Client: My target is the gamma subunit of glutaconyl-CoA decarboxylase from Clostridia, or possibly one domain of it, and my binder is an antibody Fv.

Target sequence: MSVAVNAPMAGKLISVDVKVGDAVKKGDPVATVEAMKMLIKVFAPSDGTVASIDAEPNTNVDPAKAIITLG

Starting design: VH: QVQLKQSGPGLVQPSQSLSITCTVSGFSLSSYPFHWVRQSPGKGLEWLGVINYKGDTKYNTPFTSRLSINKDNSKSQVFFKMNSLQSNDTAIYYCARTSGVGGVYFDYWGQGTLVTVSA VL: DILLTQSPVILSVSPGERVSFSCRASQSIFMYLHWYQQRTNGSPRLLIKYASQLESGIPSRFSGSGSGTDFTLSINSVESEDIADYYCQQLGYKKITFGAGTKLELK

Co-folded model of the target and the binder:
Amino acid sequence: MSVAVNAPMAGKLISVDVKVGDAVKKGDPVATVEAMKMLIKVFAPSDGTVASIDAEPNTNVDPAKAIITLG
Amino acid sequence: QVQLKQSGPGLVQPSQSLSITCTVSGFSLSSYPFHWVRQSPGKGLEWLGVINYKGDTKYNTPFTSRLSINKDNSKSQVFFKMNSLQSNDTAIYYCARTSGVGGVYFDYWGQGTLVTVSA
Amino acid sequence: DILLTQSPVILSVSPGERVSFSCRASQSIFMYLHWYQQRTNGSPRLLIKYASQLESGIPSRFSGSGSGTDFTLSINSVESEDIADYYCQQLGYKKITFGAGTKLELK
């Protein structure tokens, strides 16, 4: 069952702080987004393994677009 | 050791400008975003705007035409200016810091500056 | 915009009682909710960050829970110094917003 990790708001993706294959737990920081002139951490919504990275740093993201897919 | 000290209270005439200086110590102003928040009986806590570590600003929509936030990193000072004050701008004005990377909460606040817009 | 609705407006309690403060978001904000205490004549003071993380220096009688849209701040045994206003806060798409607050008072 795949789980998308989306930005909590519209912004610019600064970094993805995990790699494909990494295990994560609910609440782990996995990416950084710049929004409203601030750096915001994005947290894993559930336990899982990083299956794919679906967005590139320095691109726009929003709550409708996955940054990371967990397997 | 982190401190945010605001310039003292102000009495402002209608249609005049408000200026408040927030002087910081215990950290580098160039490393943290800085915000202004006001508190009034009618609207409670109301976010006004932010200046980030690079000096870029974002203002809450109702204030865009009359609010200016600037800073001087070498003096450890953040400057708040708001024009065209009216009676409903009477409030306590706070400067506040969010934490560095990942910060979406205000970990330190100034003591507040009571601003009264006279009749 | 994301609306934060705090309830009740006033909580009246006796010392030693357990109390809970509610904050509800108009849409999911995941765990990105923070709680503040403001005593009379004081500035806001951060209590809880990211819904449930106790800030350093805050007494352990304070706790936070919830995610998504429903969030709770709890004091498991109220002390007289806890008499204050309590606010929740989040970062929305365009601005930072606060709830209207809940006043904690003694009976």
């Amino acid at each position: 069952m795949s789980v998308a990790v989306n930005a909590p708001m519209a912004g610019k993706l600064i970094s993805v702080d995990v790699k494909v294959g990494d295990a994560v737990k609910k609440g782990d920081p996995v990416a950084t987004v710049e929004a409203m002139k601030m750096l915001i951490k994005v947290f894993a919504p559930s336990d899982g393994t990083v299956a794919s990275i679906d967005a590139e740093p320095n691109t726009n993201v929003d709550p409708a677009k996955a940054i990371i897919t967990l397997g | 050791q982190v401190q945010l000290k605001q310039s003292g209270p102000g009495l402002v005439q209608p249609s005049q400008s408000l200026s408040i200086t927030c002087t910081v110590s215990g950290f580098s102003l160039s490393s943290y975003p800085f915000h202004w928040v006001r508190q009034s009986p009618g609207k409670g806590l109301e976010w006004l705007g932010v200046i980030n570590y690079k000096g870029d600003t974002k203002y809450n929509t109702p204030f865009t035409s009359r609010l200016s936030i600037n800073k001087d990193n070498s003096k450890s000072q953040v400057f708040f200016k708001m024009n065209s004050l009216q009676s409903n701008d009477t409030a306590i004005y706070y400067c506040a810091r969010t934490s560095g990377v990942g910060g979406v909460y205000f970990d330190y606040w100034g003591q507040g500056t009571l601003v009264t817009v006279s009749a | 915009d994301i609306l934060l609705t705090q309830s009740p407006v006033i909580l009246s309690v006796s010392p030693g009682e357990r109390v809970s403060f509610s904050c509800r978001a108009s849409q999911s904000i995941f765990m990105y909710l923070h709680w503040y205490q403001q005593r009379t004549n004081g500035s806001p003071r951060l209590l809880i960050k990211y819904a449930s993380q106790l800030e350093s220096g805050i007494p352990s009688r304070f706790s936070g829970s919830g995610s998504g849209t429903d969030f709770t701040l709890s004091i498991n045994s109220v002390e007289s110094e806890d008499i204050a206003d309590y606010y929740c806060q989040q970062l929305g798409y365009k601005k930072i917003t606060f709830g209207a607050g809940t006043k904690l008072e003694l009976k």

What is the site like?

Consultant: It centres on the stretch from Met36 to Phe43, a loop running into a strand, with Pro8 and Met9 alongside. It offers hydrophobic side chains and exposed backbone. The structures and binding effects here are model predictions, so experiments might show something different. I mark binder residues HC or LC for heavy or light chain, numbered sequentially along each; unmarked residues are the target's.

Client: Give me a call on LC Y32F: keep, cut, or indifferent?

Consultant: Cut; predicted binding worsens. LC Tyr32, in CDR-L1, rests against Pro8 and Phe43 and hydrogen-bonds to the backbone of Lys41 and Phe43. The variant has no reliable pose, but phenylalanine keeps the ring and lacks the hydroxyl, so those bonds probably matter.

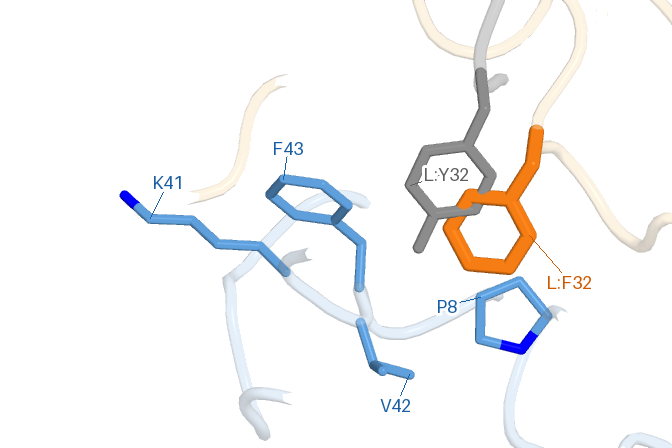
LC Y32F beside Pro8, Lys41, Val42 and Phe43, with the old side chain gray, the new one orange and the target's residues blue. Dashes in these pictures mark polar contacts in a single prediction; only those that persist from model to model count as bonds in the text.

Client: Identify the impact of LC K95Q on binding strength.

Consultant: Predicted strength is essentially unaffected, and the parent sequence stays. LC Lys95, in CDR-L3, only grazes Met36, so there may be little to lose. The variant's pose is too uncertain to say what glutamine does.

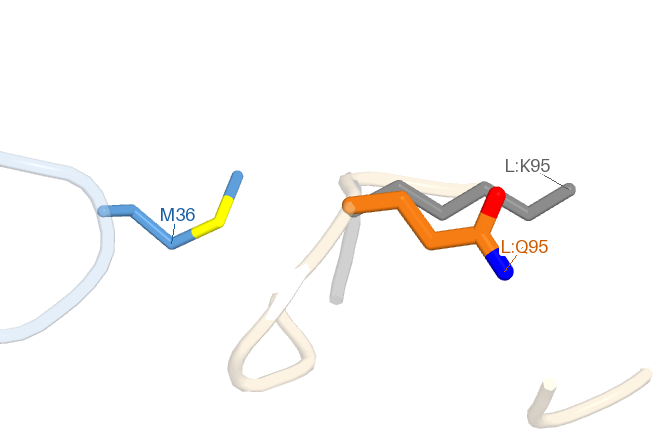
LC K95Q near Met36.

Client: Does HC G102L/LC G92F give the target a stronger partner than the parent sequence?

Consultant: No, a weaker one by prediction. HC Gly102, in CDR-H3, pairs its backbone with that of Leu39, while LC Gly92, in CDR-L3, brushes Met9 and Met36. Bulky side chains could crowd either spot, but with no dependable pose and both swaps made together, I can't blame one.

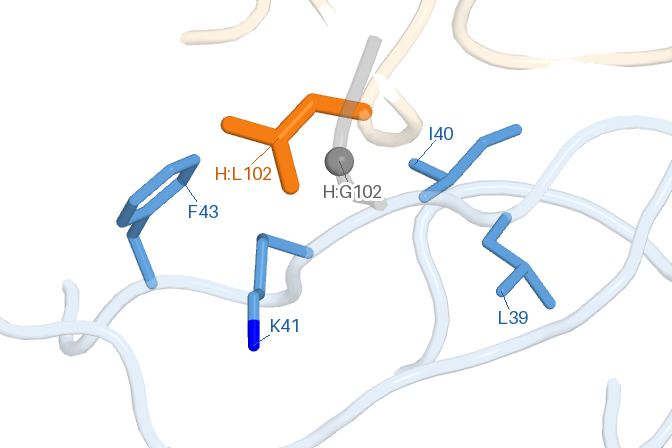
HC G102L with Leu39, Ile40, Lys41 and Phe43.

Client: Keep or cut LC L91K?

Consultant: Cut; modelled binding worsens. LC Leu91, in CDR-L3, nestles among Met9, Met36 and Ile40. The lysine can't be placed with confidence, but burying a charge among such greasy neighbours is likely to be costly.

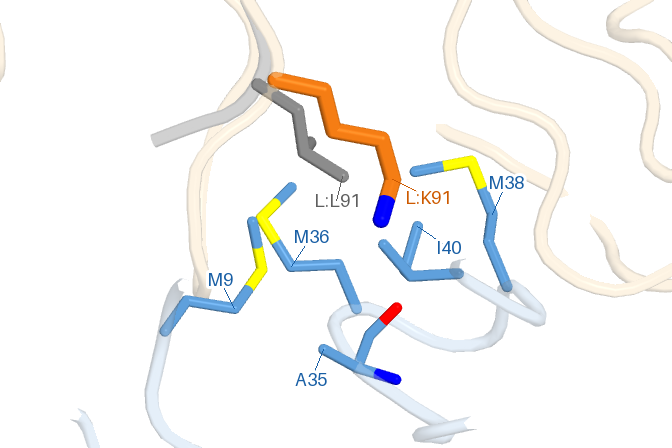
LC L91K, laid onto the earlier design's pose, with Met9, Met36, Met38 and Ile40.

Client: What is the impact of HC G100E/LC S52D?

Consultant: Predicted binding strength increases, and this becomes the parent sequence. LC Ser52, in CDR-L2, has no lasting contact, whereas aspartate there forms a salt bridge with Lys26. In CDR-H3, HC Gly100 skims Leu39, and its replacement glutamate holds nothing steadily. The new charge pair is a plausible explanation, though neither swap is tested alone.

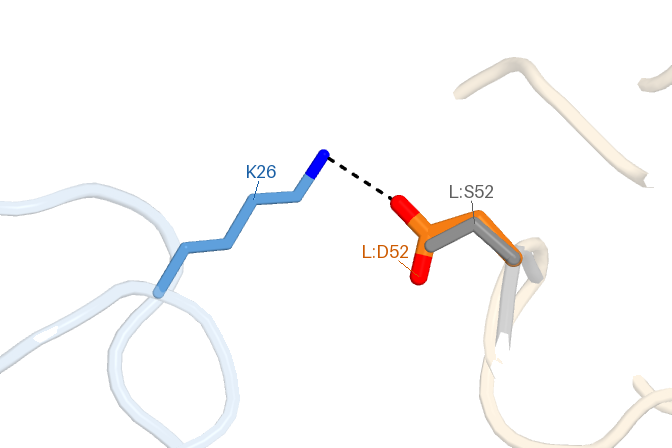
LC S52D and Lys26, with the old binder laid onto the new pose.

Client: Could you check whether HC P33Y/LC L91I makes a stronger partner?

Consultant: Yes, a far stronger one by prediction, so both swaps go forward. HC Pro33, in CDR-H1, touches Met38 in the starting design but has no stable contact in the parent sequence. Tyrosine lies against Met38 and hydrogen-bonds to the Leu39 backbone, suiting a spot that is both greasy and polar. LC Ile91 retains Met9 and Met36 but gives up Ile40, and LC Met31 gains Pro45. This variant can't apportion the credit.

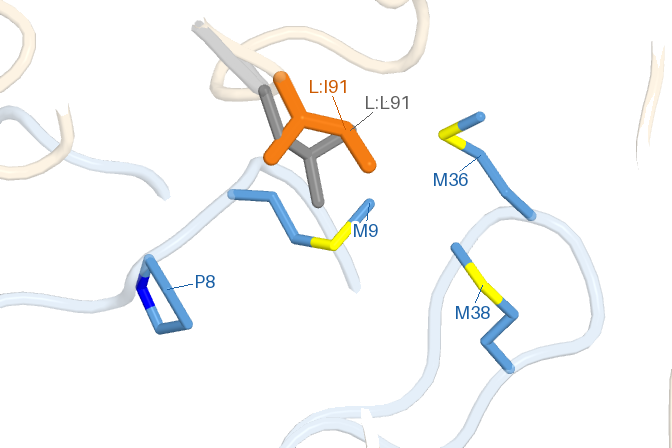
LC L91I with Pro8, Met9, Met36 and Met38, the old binder laid onto the new pose.

Client: Your call on HC G102K?

Consultant: Cut; computed binding worsens. Here the glycine lightly touches Leu39 and Ile40, and lysine finds no steady partner. LC Tyr93 also shifts from Pro63 to Ala10. The loop may need glycine's small size or flexibility to lie close to the strand.

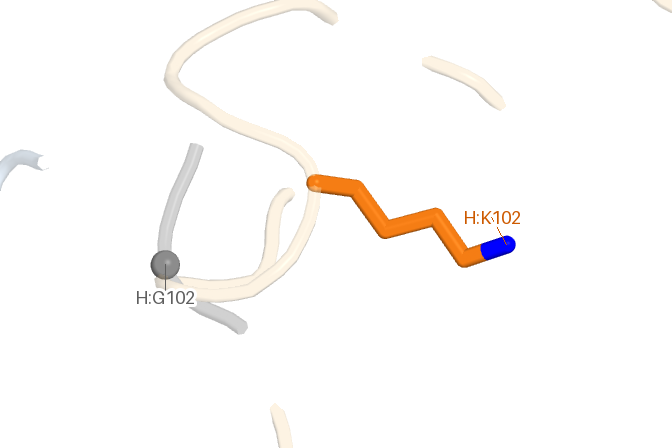
HC G102K, with the old binder laid onto the new pose and no target residue close enough to draw.

Client: How does HC K58L affect binding strength?

Consultant: It increases in the prediction, and the swap joins the parent sequence. Lysine and leucine at this CDR-H2 position both lean on Met36, but leucine does so without a charge, which probably suits methionine better. It may also avoid repulsion from Lys37. The gain comes despite lost packing of HC Asn52 on Lys37, LC Tyr93 on Pro63 and LC Ile96 on Met36.

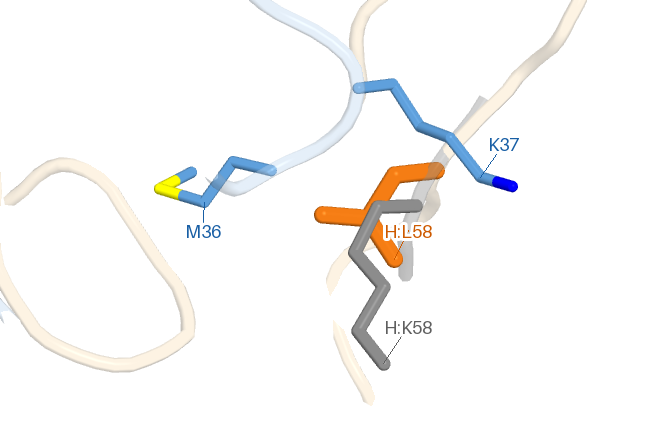
HC K58L beside Met36 and Lys37.

Client: Does LC K94E give the target a stronger partner?

Consultant: No, a far weaker one is predicted. Either residue at this CDR-L3 position just grazes Met36, so the local contacts don't explain it. Elsewhere, LC Tyr32 trades its backbone bond at Phe43 for one at Asn6, LC Phe30 leaves Pro63, HC Val101 gains Phe43 and HC Asn52 regains packing on Lys37. Reversing the charge may shift the whole fit.

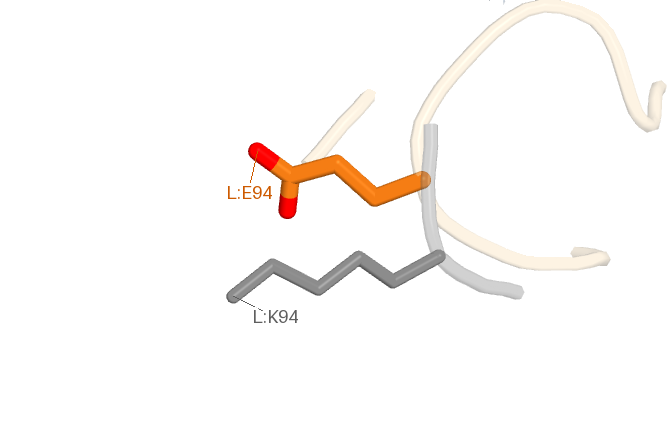
LC K94E, with the old binder laid onto the new pose and no target residue within drawing range.

Client: Keep, cut, or indifferent on HC Y33R/LC I91Y?

Consultant: Cut; predicted binding worsens sharply, and no trustworthy pose emerges. The swaps remove the tyrosine that holds Met38 and the Leu39 backbone, and the isoleucine against Met9 and Met36. Arginine brings charge to a greasy spot and the new ring may be too large, so either could be responsible.

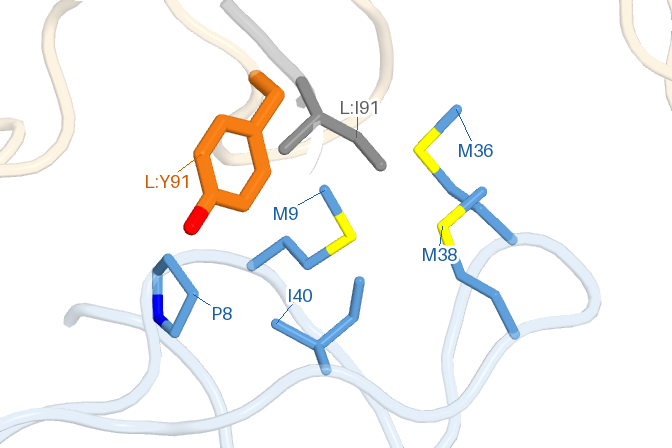
LC I91Y among Pro8, Met9, Met36, Met38 and Ile40.

Client: Identify the impact of HC N52Q/HC G102E.

Consultant: Modelled binding strength drops steeply. In the parent sequence, HC Asn52 of CDR-H2 hydrogen-bonds to the Lys37 backbone, and HC Gly102 pairs backbone to backbone with Leu39 and Lys41. Such bonds need precise spacing, which a longer amide or an added side chain could upset. The variant's pose is unresolved, and I can't separate the effects.

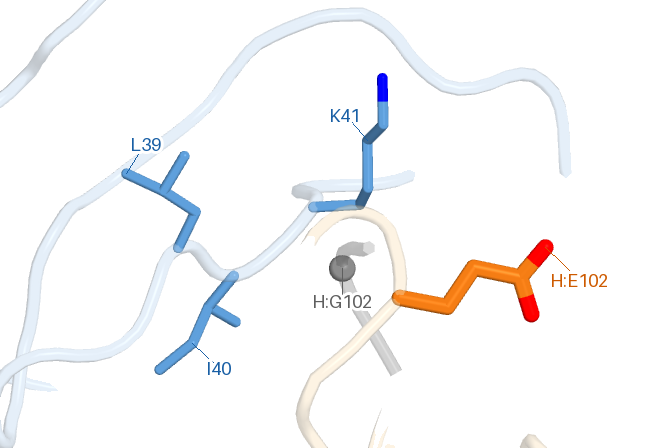
HC G102E with Leu39, Ile40 and Lys41.

Client: Is LC M31I a stronger partner than the parent sequence?

Consultant: No, it is expected to be weaker. LC Met31, in CDR-L1, spans Phe43 and Pro45, while isoleucine only brushes Pro45. Neighbouring LC Tyr32 also loses its bond to the Phe43 backbone. The shorter, branched side chain seems to lack methionine's reach.

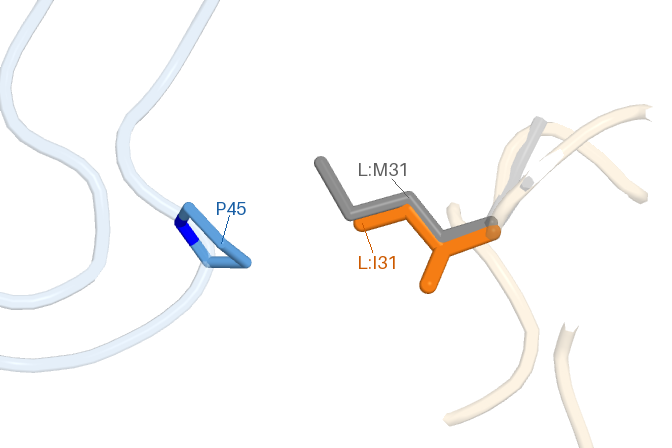
LC M31I near Pro45, with the old binder laid onto the new pose.

Client: What about HC G102K again, now with HC Leu58 in place?

Consultant: Cut; predicted binding worsens here too. The glycine's backbone bonds to Leu39 and Lys41 give way to a lysine with no persistent contact. That supports the idea that this position serves through its main chain, and that a side chain gets in the way.

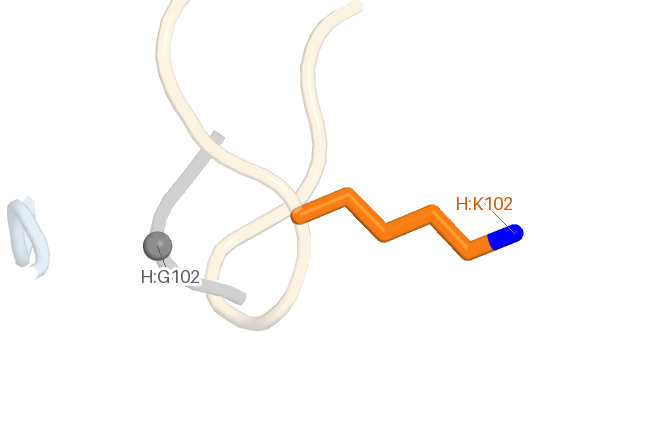
HC G102K in the HC Leu58 background, the old binder laid onto the new pose, with no target residue near enough to show.

Client: What does HC V104T do to binding strength?

Consultant: Computed strength increases, so the parent sequence takes it on. Threonine is shaped much like valine and keeps this CDR-H3 position against Ile40, while LC Ile96 recovers its contact with Met36. The hydroxyl makes no evident bond to the target, so the contacts explain the gain only partly.

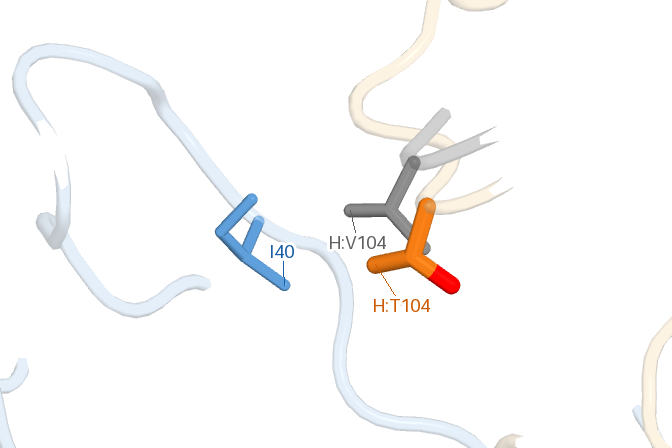
HC V104T against Ile40.

Client: Could you check whether HC Y33M/HC V101D gives a stronger partner?

Consultant: No, a much weaker one in the prediction. Methionine still meets Met38 but cannot replace tyrosine's bond to the Leu39 backbone. At HC position 101, aspartate only skims Lys41, as valine does, with no salt bridge. LC Ile96 loses Met36, and new contacts from HC Tyr53 to Leu39, HC Leu58 to Lys37 and LC Ile91 to Met38 don't compensate. The missing bond is a suspect, but the aspartate may contribute.

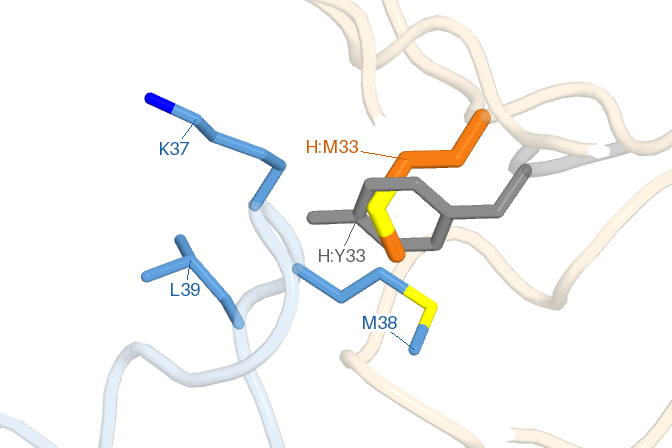
HC Y33M with Lys37, Met38 and Leu39.

Client: Give me a call on HC Y33L/LC K94W.

Consultant: Cut; predicted binding is far worse. Leucine likewise keeps Met38 without the Leu39 bond, and the tryptophan merely brushes Met9 and Met36. LC Ile91 gains Met38, but HC Val50 loses it, HC Gly102 loses its Lys41 bond, and LC Tyr32 stops packing on Phe43. Either swap could drive this loosening.

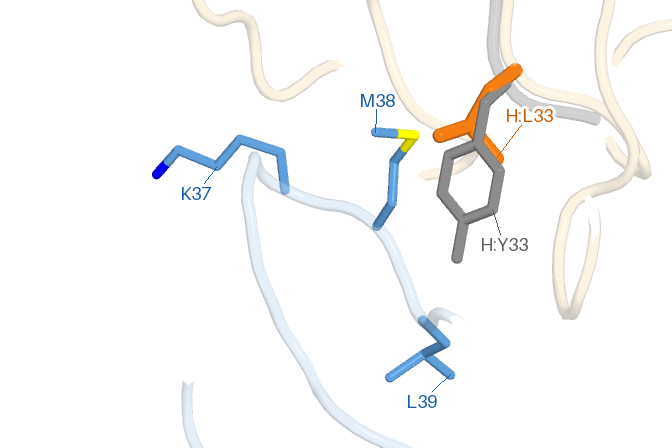
HC Y33L with Lys37, Met38 and Leu39.

Client: And the impact of HC Y33I alone?

Consultant: Predicted binding strength decreases. Isoleucine preserves the Met38 contact and drops the bond to Leu39, with nothing else changing notably. This isolates the position: hydrophobic contact alone appears insufficient, and tyrosine's hydroxyl, perhaps along with its ring, is the likely difference.

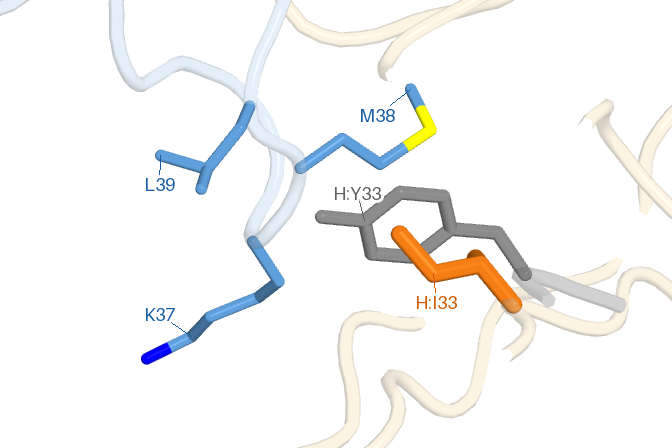
HC Y33I with Lys37, Met38 and Leu39.

Client: With HC Thr104 present, does LC M31I give a stronger partner?

Consultant: No, a far weaker one by prediction. Methionine rests on Phe43, whereas isoleucine has no consistent target contact, and LC Phe30 slides from Pro63 to Pro45. In both backgrounds this swap forfeits packing on Phe43, making that the likeliest cause.

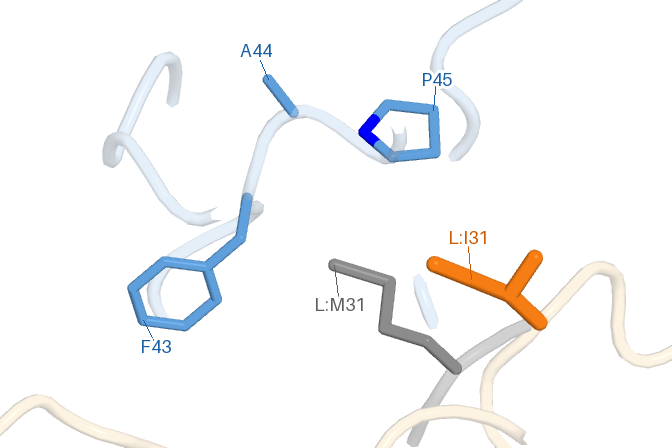
LC M31I by Phe43, Ala44 and Pro45, with the old binder laid onto the new pose.

Client: Which design comes out best overall?

Consultant: The one carrying HC P33Y/K58L/G100E/V104T and LC S52D/L91I. It is predicted to bind far better than the start, with a confidently modelled interface.

Final design: VH: QVQLKQSGPGLVQPSQSLSITCTVSGFSLSSYYFHWVRQSPGKGLEWLGVINYKGDTLYNTPFTSRLSINKDNSKSQVFFKMNSLQSNDTAIYYCARTSEVGGTYFDYWGQGTLVTVSA VL: DILLTQSPVILSVSPGERVSFSCRASQSIFMYLHWYQQRTNGSPRLLIKYADQLESGIPSRFSGSGSGTDFTLSINSVESEDIADYYCQQIGYKKITFGAGTKLELK

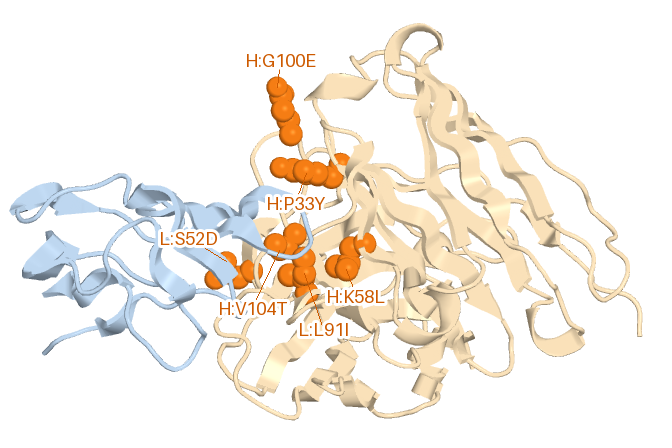
The whole final complex, with the target pale blue, the binder pale orange and the side chains that differ from the start as orange spheres.

Client: So what does this target want from a binder?

Consultant: The predictions favor hydrophobic packing combined with hydrogen bonds to the target's backbone. Tyrosine supplies both at HC 33, against Met38 and Leu39, and at LC 32, against Pro8 and Phe43. HC Gly102 lets the main chain pair with the strand, and HC Asn52 bonds to the Lys37 backbone.

Around Met9 and Met36, they favor medium-sized aliphatic residues, namely HC Leu58 and LC Ile91. Phe43 suits the long, flexible LC Met31, and Ile40 the compact HC Thr104. An acid at LC 52 can pair with Lys26, although its separate benefit is untested.

They argue against replacing either tyrosine with a purely hydrophobic residue, adding a long side chain at HC 102, putting isoleucine at LC 31 or burying a charge at LC 91. They also disfavor an acid in place of LC Lys94, even though that residue hardly reaches the target.